Substitutions in a helical minibinder against a cadherin-like beta sandwich protein

Target, a cadherin-like beta sandwich domain-containing protein from Bacteroidota (possibly a single domain of it): MYKIKSRLIMGGLLIATLSCSVSGCKKDQPNEQPEQTRSSQKDILTFEFFKADNSNLTADYNTLQTGNTIAATLPSGTNLSALKAAFTVSKNAVVLVNGQLQTSQVSVNNFTQPVIYTVKAEDGSTKNYTVTITTR

Starting binder, 82 residues: SREEALEFIQELIEEVQNEFLNQRREAKEIKEQLIEAVAQSGLFSEQEKERLIDLIEDEYERFLRLQNEFLSELVEFEEQLQ

Folding the sequences together gives this model.
């Protein structure tokens, strides 16, 4: 039995699941929706730039999300013209940039100007995020 | 001073962003381990396994959303200091 990861993340995931199951406190969450209905969820959950994916980076970079805007600050002098973004979206949603399907950690985009990421939900509805990268 | 408070918040945001990257990696590993344990169990029907896996994935998604909300609140606080 692994006891190394008794940290808040592991305990929080297990305790919250068990507590909600017993009390039924999660019955109104979209994750309880039957599989036969098409989800309208179309959120970007994570958006990052990893050095493992981008040879011009010396560190991993997170972003800040407010509303439909995703922002990051990368070091001065960073070449923004061809970066691979790592992202996670709502279950069964897809991501498009300029009509092209995006694959997390693979698709390359030019971030020298804001890039519009369109997330398309399972039900076909869409949401646009504006990703803006600055340097300093 | 106001400048010192602003620098503190800006440094805090950067530190939280970095810690959350680490936490996401660890939480993803935990999620994957739990899903594998459910899939390999002999105790549940295939439909029950699907429901348990959905619950595990939903909790991971909630965790990610909470991280985003916290960072967004820190940014709003920083903006009020400016």
């Amino acid at each position: 039995m692994y006891k190394i990861k008794s940290r808040l993340i592991m305990g929080g995931l297990l305790i919250a699941t068990l507590s909600c199951s017993v009390s039924g406190c999660k019955k109104d969450q979209p994750n309880e929706q039957p599989e036969q209905t098409r989800s309208s969820q179309k959120d970007i959950l994570t958006f990052e730039f990893f050095k493992a994916d981008n040879s011009n980076l010396t560190a991993d970079y997170n972003t800040l999300q407010t509303g439909n805007t995703i922002a990051a600050t990368l070091p001065s002098g960073t070449n923004l013209s061809a970066l691979k973004a790592a992202f996670t979206v709502s279950k069964n949603a897809v991501v498009l940039v300029n009509g092209q399907l995006q694959t997390s950690q693979v698709s390359v985009n030019n971030f020298t100007q804001p890039v519009i990421y369109t997330v398309k939900a399972e039900d076909g509805s869409t949401k646009n995020y504006t990703v803006t990268i600055t340097t300093r | 001073s106001r400048e010192e408070a602003l620098e503190f918040i800006q440094e805090l945001i950067e530190e939280v962003q970095n810690e959350f990257l680490n936490q996401r990696r660890e939480a993803k590993e935990i999620k994957e381990q739990l899903i594998e344990a459910v899939a390999q169990s002999g105790l549940f029907s295939e439909q029950e396994k699907e429901r348990l896996i959905d619950l595990i994935e939903d909790e991971y998604e909630r965790f990610l959303r909470l991280q985003n909300e916290f960072l967004s609140e820190l940014v709003e606080f920083e903006e009020q200091l400016q």

The site centres on strand residues Leu45, Thr46, Glu48 and Leu64 of the target, bordered by loops carrying Asp43, Asp60, Asn62 and Lys91. The binder's first helix lies along target Glu48, Asn62 and Leu64, while its second covers target Leu45 and also reaches Leu64. All structures and binding effects here are computed, not measured. Each round modifies the reference, the best design up to that point.

Round 1. E61D shortens a glutamate in the binder's second helix that packs against target Leu45. In this variant, the predicted interaction with the target is weakened. No reliable pose emerges. Aspartate keeps the charge but has one methylene fewer, so it may offer the leucine too little nonpolar surface.

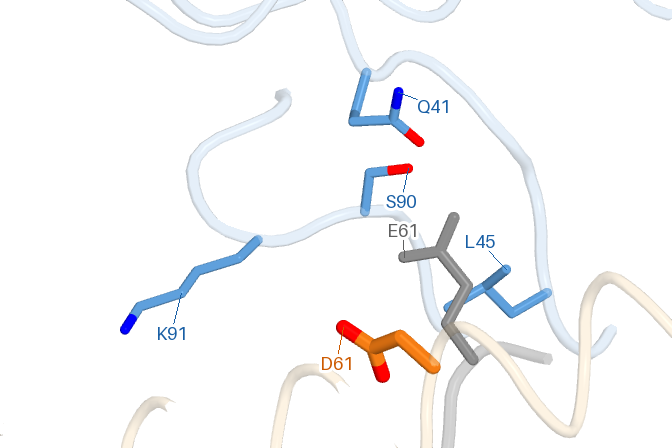
E61D near target Gln41, Leu45, Ser90 and Lys91, with the old side chain gray, the new one orange and target residues blue. In every panel, a dashed line is a polar contact in that particular model; some don't hold up in repeat predictions, and the text doesn't count them.

Round 2. Q47R replaces a second-helix glutamine that has no persistent target contact. Introduced into the binder, it improves the predicted affinity and is carried forward. Arg47 also stays clear of the target, but the pose shifts and binder Phe63 gains packing against target Met10. The benefit therefore appears to be indirect.

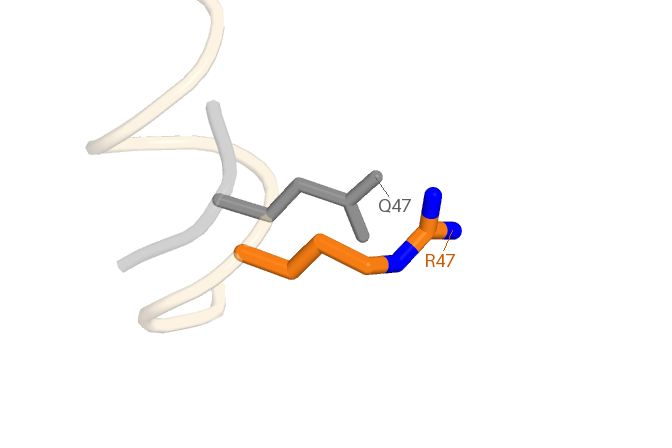
Q47R, with no target residue close enough to be drawn.

Round 3. Q17L alters a first-helix residue that packs against target Leu64 and hydrogen-bonds through its own backbone to target Asn62. With Q17L, the binder likely ranks far below the reference. The complex cannot be modelled with confidence. Leucine retains the backbone and should suit a nonpolar neighbour, so these contacts do not explain the loss.

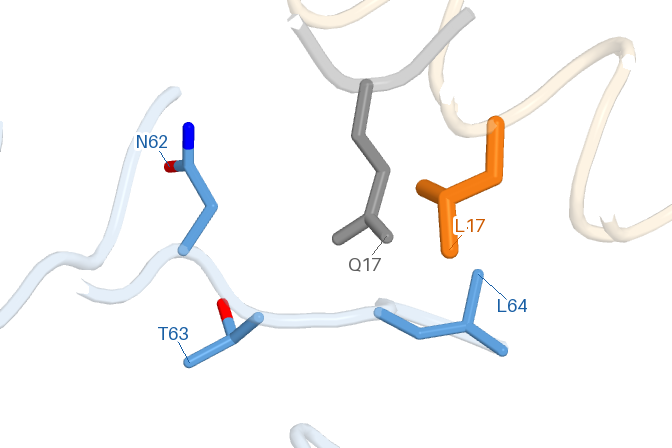
Q17L beside target Asn62, Thr63 and Leu64.

Round 4. L34Q makes a first-helix position polar where leucine only grazes target Leu18. If it is made, binding is likely to be much poorer. No dependable pose is found, and so marginal a contact hardly accounts for an effect of this size.

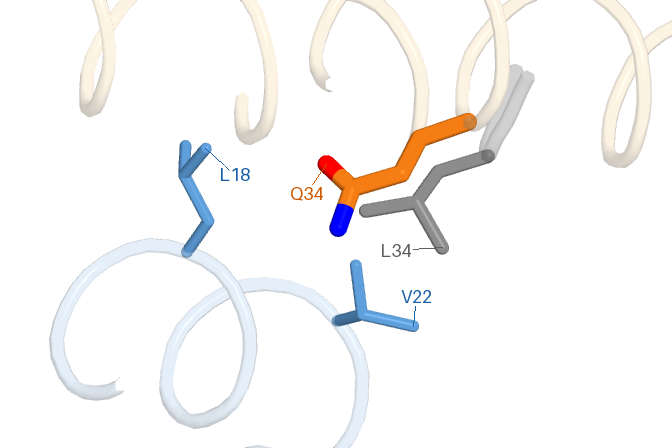
L34Q near target Leu18 and Val22.

Round 5. R24N replaces a first-helix arginine that packs against target Thr46, forms a salt bridge with Glu48 and hydrogen-bonds to Asn62. Compared with the reference, it is predicted to enhance affinity greatly, and it joins Q47R in the new reference. Asn24 makes just a hydrogen bond to target Glu48. As the pose shifts, binder Leu21 gains packing against target Tyr61 and binder Glu61 bonds to the backbone of target Lys91, while binder Phe63 leaves target Met10. The smaller side chain may let the helices settle more favorably, outweighing the lost salt bridge.

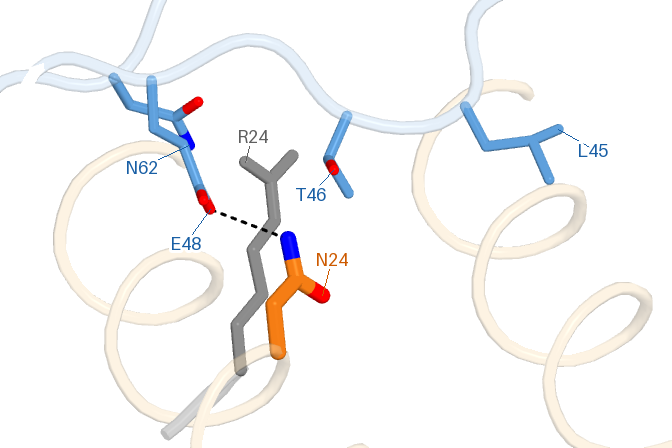
R24N with target Leu45, Thr46, Glu48 and Asn62.

Round 6. K28E reverses the charge of a first-helix lysine that brushes target Gln105. In the K28E variant, the modelled interaction is weakened. Glu28 finds no lasting partner. One possibility is that added negative charge on an already acidic binder is unwelcome near a site that includes target Glu48 and Asp60.

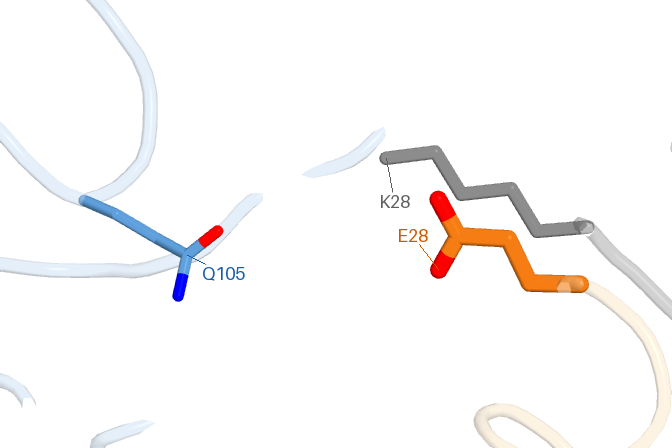
K28E near target Gln105.

Round 7. K28E/L55Q pairs that charge reversal with replacement of a second-helix leucine that has no stable target contact. Together they severely compromise the predicted affinity. The pose shifts, Glu28 again lacks a partner, and Gln55 hydrogen-bonds to target Ser21. The loss exceeds that of K28E alone, suggesting that L55Q adds a cost despite its new bond, perhaps by disturbing packing within the binder.

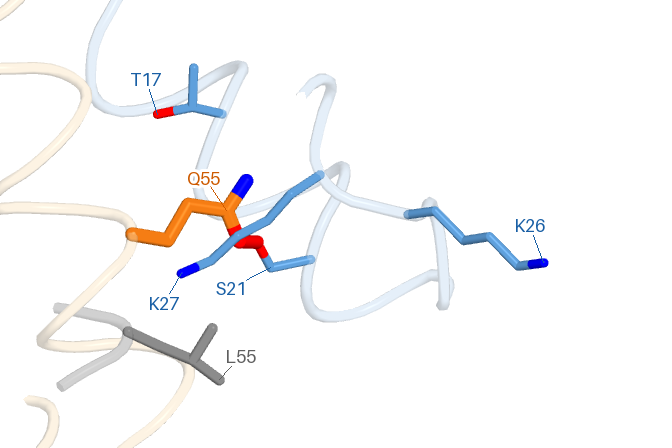
L55Q among target Thr17, Ser21, Lys26 and Lys27.

Round 8. L21K puts a charge on the first helix where leucine packs against target Glu48, Asp60, Tyr61 and Asn62. With L21K, the binder likely ranks far below the reference. No credible pose results. Although the nearby acids might seem to invite lysine, the position probably depends on a compact nonpolar group, and burying a charge is costly.

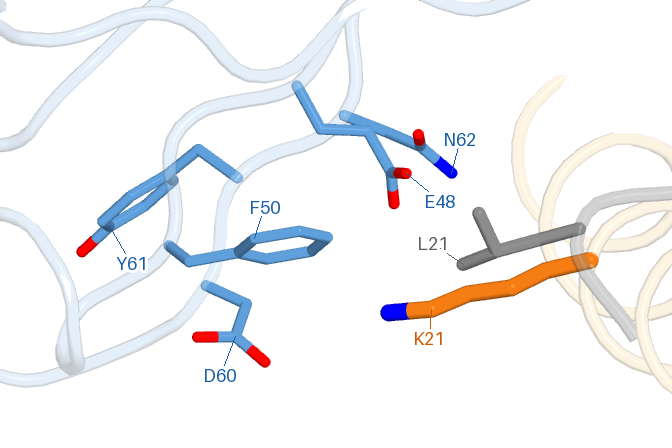
L21K facing target Glu48, Phe50, Asp60, Tyr61 and Asn62.

Round 9. N24S/E57D shortens two binder side chains: Asn24, hydrogen-bonded to target Glu48, and Glu57 on the second helix, salt-bridged to target Lys91. If both are made, binding is likely to be much poorer. The pose becomes uncertain. Either shorter residue may fall short of its partner, but their effects cannot be separated.

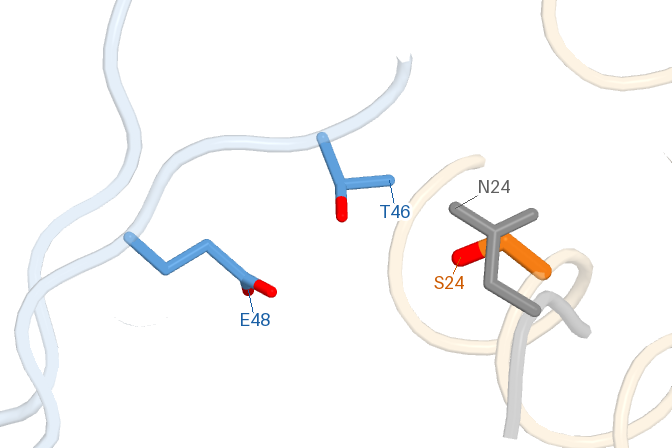
N24S beside target Thr46 and Glu48.

Round 10. Q17L/L34Q combines two earlier substitutions, now in the presence of Asn24. In the reference, Gln17 packs against target Leu64 and hydrogen-bonds to target Asn62 and the Thr63 backbone, while Leu34 has no consistent target contact. The pair is predicted to enhance affinity, and both are carried forward. In a shifted pose, Leu17 keeps the backbone bond to Asn62 and packs against Asn62 and Leu64, and Gln34 has no steady partner. Each was strongly unfavorable alone while the binder carried Arg24, so the gain may depend on the pairing, on Asn24 or on both.

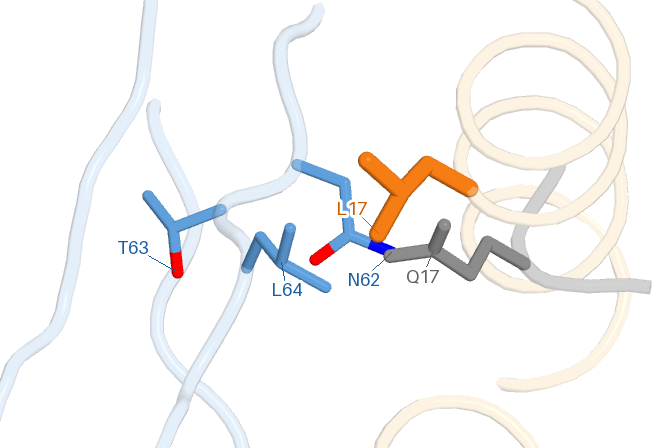
Q17L alongside target Asn62, Thr63 and Leu64.

Round 11. L55Q/E59D changes two second-helix residues: Leu55, without a steady target contact, and Glu59, which packs against target Ile15. In this variant, the predicted interaction is greatly weakened. The binder adopts a different pose, with Asp59 just grazing target Thr103 and Gln55 unpartnered. Lost packing against Ile15 could contribute, although L55Q also featured in the large loss of round 7.

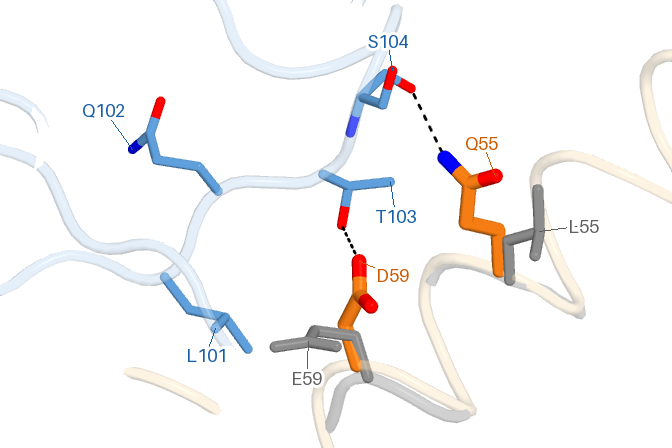
E59D and L55Q with target Leu101, Gln102, Thr103 and Ser104, the old binder laid onto the new pose.

Round 12. K28E/E29R exchanges neighbouring charges on the first helix, where Lys28 lightly touches target Gln105 and Glu29 has no regular target contact. Introduced into the binder, the pair severely compromises the predicted affinity. No pose is trustworthy. Net charge is unchanged, so the placement of the charges may matter more than their sum.

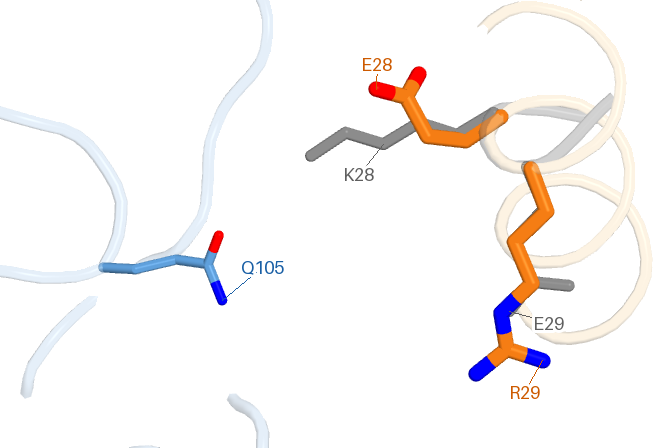
K28E and E29R near target Gln105, the variant laid onto the earlier design's pose.

Round 13. F20W enlarges a first-helix aromatic residue that only skims target Asn62. With F20W, the binder likely ranks below the reference. Trp20 makes the same slight contact, but the pose shifts and binder Leu64 loses its packing against target Thr88. The larger ring may displace the helices without adding useful interface.

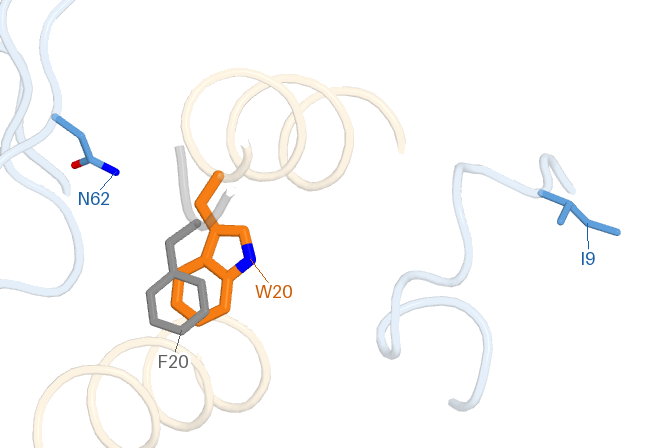
F20W near target Ile9 and Asn62.

Round 14. N22G/E29R alters two first-helix residues, neither in sustained contact with the target. If both are made, binding is likely to be poorer. The new residues also lack steady contacts, yet the pose shifts and binder Asn24 loses its hydrogen bond to target Glu48. Glycine tends to destabilize helices and may loosen this segment, though E29R could share responsibility.

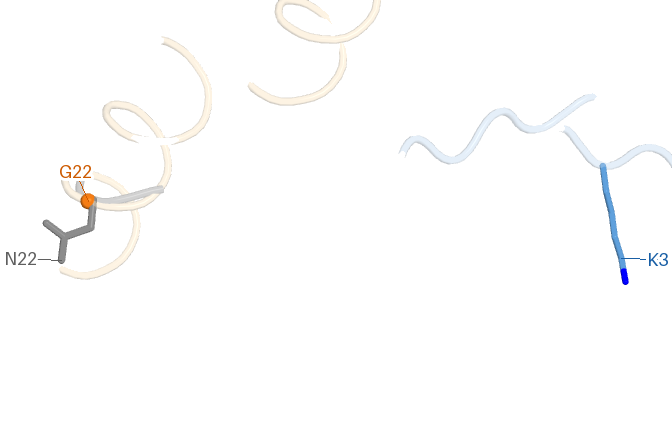
N22G near target Lys3.

Round 15. L21R/N68A replaces binder Leu21, packed against target Asp60, Tyr61 and Asn62, and second-helix Asn68, hydrogen-bonded to the backbone of target Leu45. Compared with the reference, the pair is predicted to reduce affinity sharply. No convincing pose is obtained. Arginine may repeat the difficulty of lysine at position 21, and alanine cannot make the side-chain hydrogen bond, so either could be responsible.

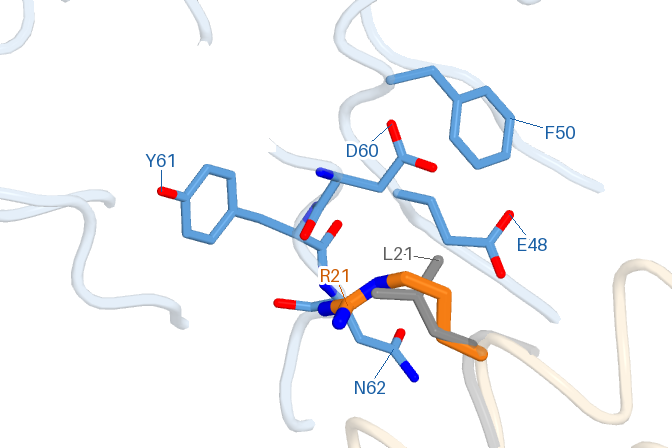
L21R with target Glu48, Phe50, Asp60, Tyr61 and Asn62, the variant laid onto the earlier design's pose.

Round 16. K28E is tested alone on the reference that now includes Q17L/L34Q, where Lys28 still brushes target Gln105. In this variant, the modelled interaction is greatly weakened. The binder has no well-defined placement. K28E could thus account for round 12 by itself, and with so little direct contact, a longer-range electrostatic effect is plausible.

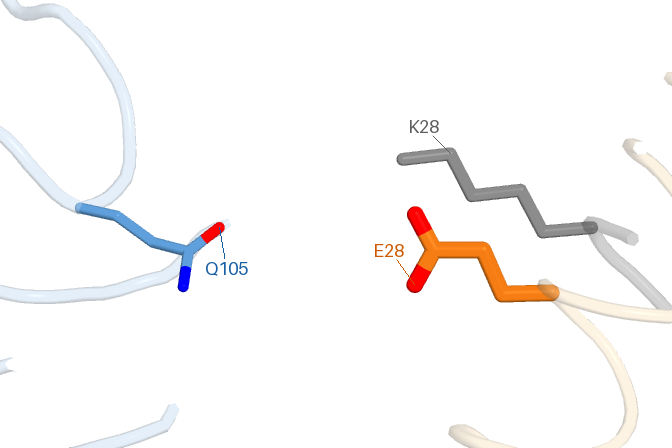
K28E beside target Gln105.

Round 17. L52I swaps a second-helix leucine, which makes no steady target contact, for its isomer. Introduced into the binder, it leaves the predicted affinity about the same, and the reference is unchanged. The pose shifts, but Ile52 gains no lasting contact. Similar size and hydrophobicity probably make the exchange tolerable.

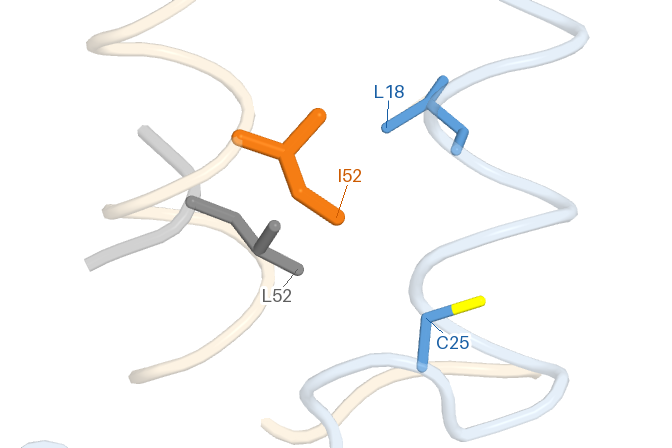
L52I near target Leu18 and Cys25.

Round 18. F20L/A37S changes two first-helix residues: Phe20, at the edge of target Asn62, and Ala37, which has no stable target contact. With both, the binder likely ranks far below the reference. No secure pose is predicted. The target contacts explain little, and either the lost ring or the more polar serine might unsettle the binder's own fold.

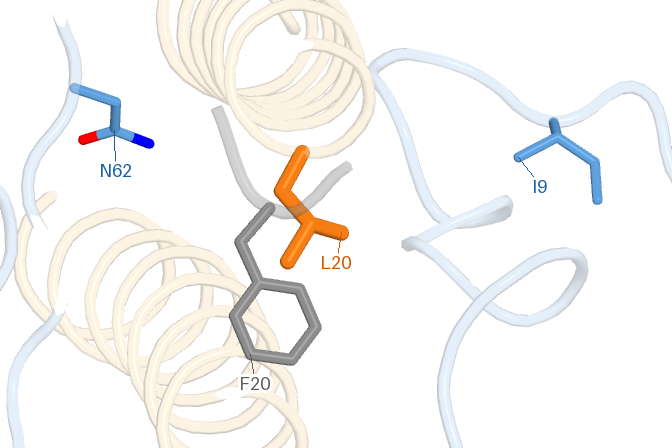
F20L near target Ile9 and Asn62.

Round 19. E61L/F63D replaces second-helix residues Glu61, packed against target Leu45, and Phe63, which in this reference again packs against target Met10. If both are made, binding is likely to be much poorer. The modelling does not settle on a pose. A charged aspartate is a poor match for methionine and may be the cause, but the effect of E61L is not isolated.

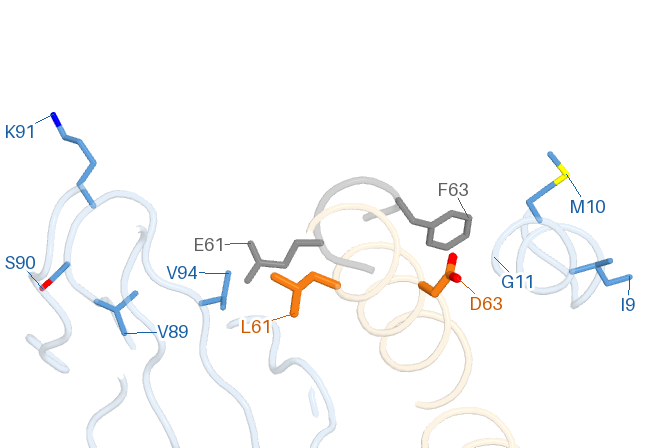
E61L and F63D with target Ile9, Met10, Gly11, Val89, Ser90, Lys91 and Val94.

The best design is that of round 10, carrying Q17L/R24N/L34Q/Q47R. It is predicted to bind far better than the starting binder, with a confidently modelled interface.

Final binder: SREEALEFIQELIEEVLNEFLNQNREAKEIKEQQIEAVAQSGLFSEREKERLIDLIEDEYERFLRLQNEFLSELVEFEEQLQ

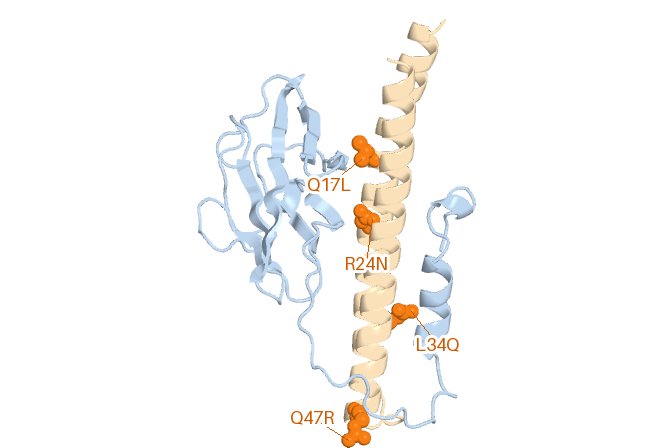
The final complex, with the target pale blue, the binder pale orange and side chains that differ from the start as orange spheres.

For this target, the predictions favor nonpolar cover over its two strand leucines. Binder Ile13, Leu17, Leu71 and Val75 gather around target Leu64, while binder Leu64 and the aliphatic stems of Glu61 and Arg65 cover target Leu45. Binder Leu21 suits the target's Asp60–Asn62 loop, and binder Phe63 and Glu59 add packing against target Met10 and Ile15.

Polar contacts border this surface: binder Asn24 with target Glu48, binder Asn68 with the target Leu45 backbone, binder Arg65 with target Asp43 and Ser90, and binder Asp54 with target Lys91. At binder position 24, a compact amide is favored over arginine. Several of these interface residues are never varied alone, so their roles rest on the modelled contacts.

The predictions argue against positive charge at binder position 21, glutamate at 28, tryptophan at 20 and aspartate at 61, and more tentatively against glutamine at 55 and aspartate at 63. They favor Arg47 despite its lack of direct contact, and support Leu17 and Gln34 only as a pair alongside Asn24, so a substitution is best judged in the design that will carry it.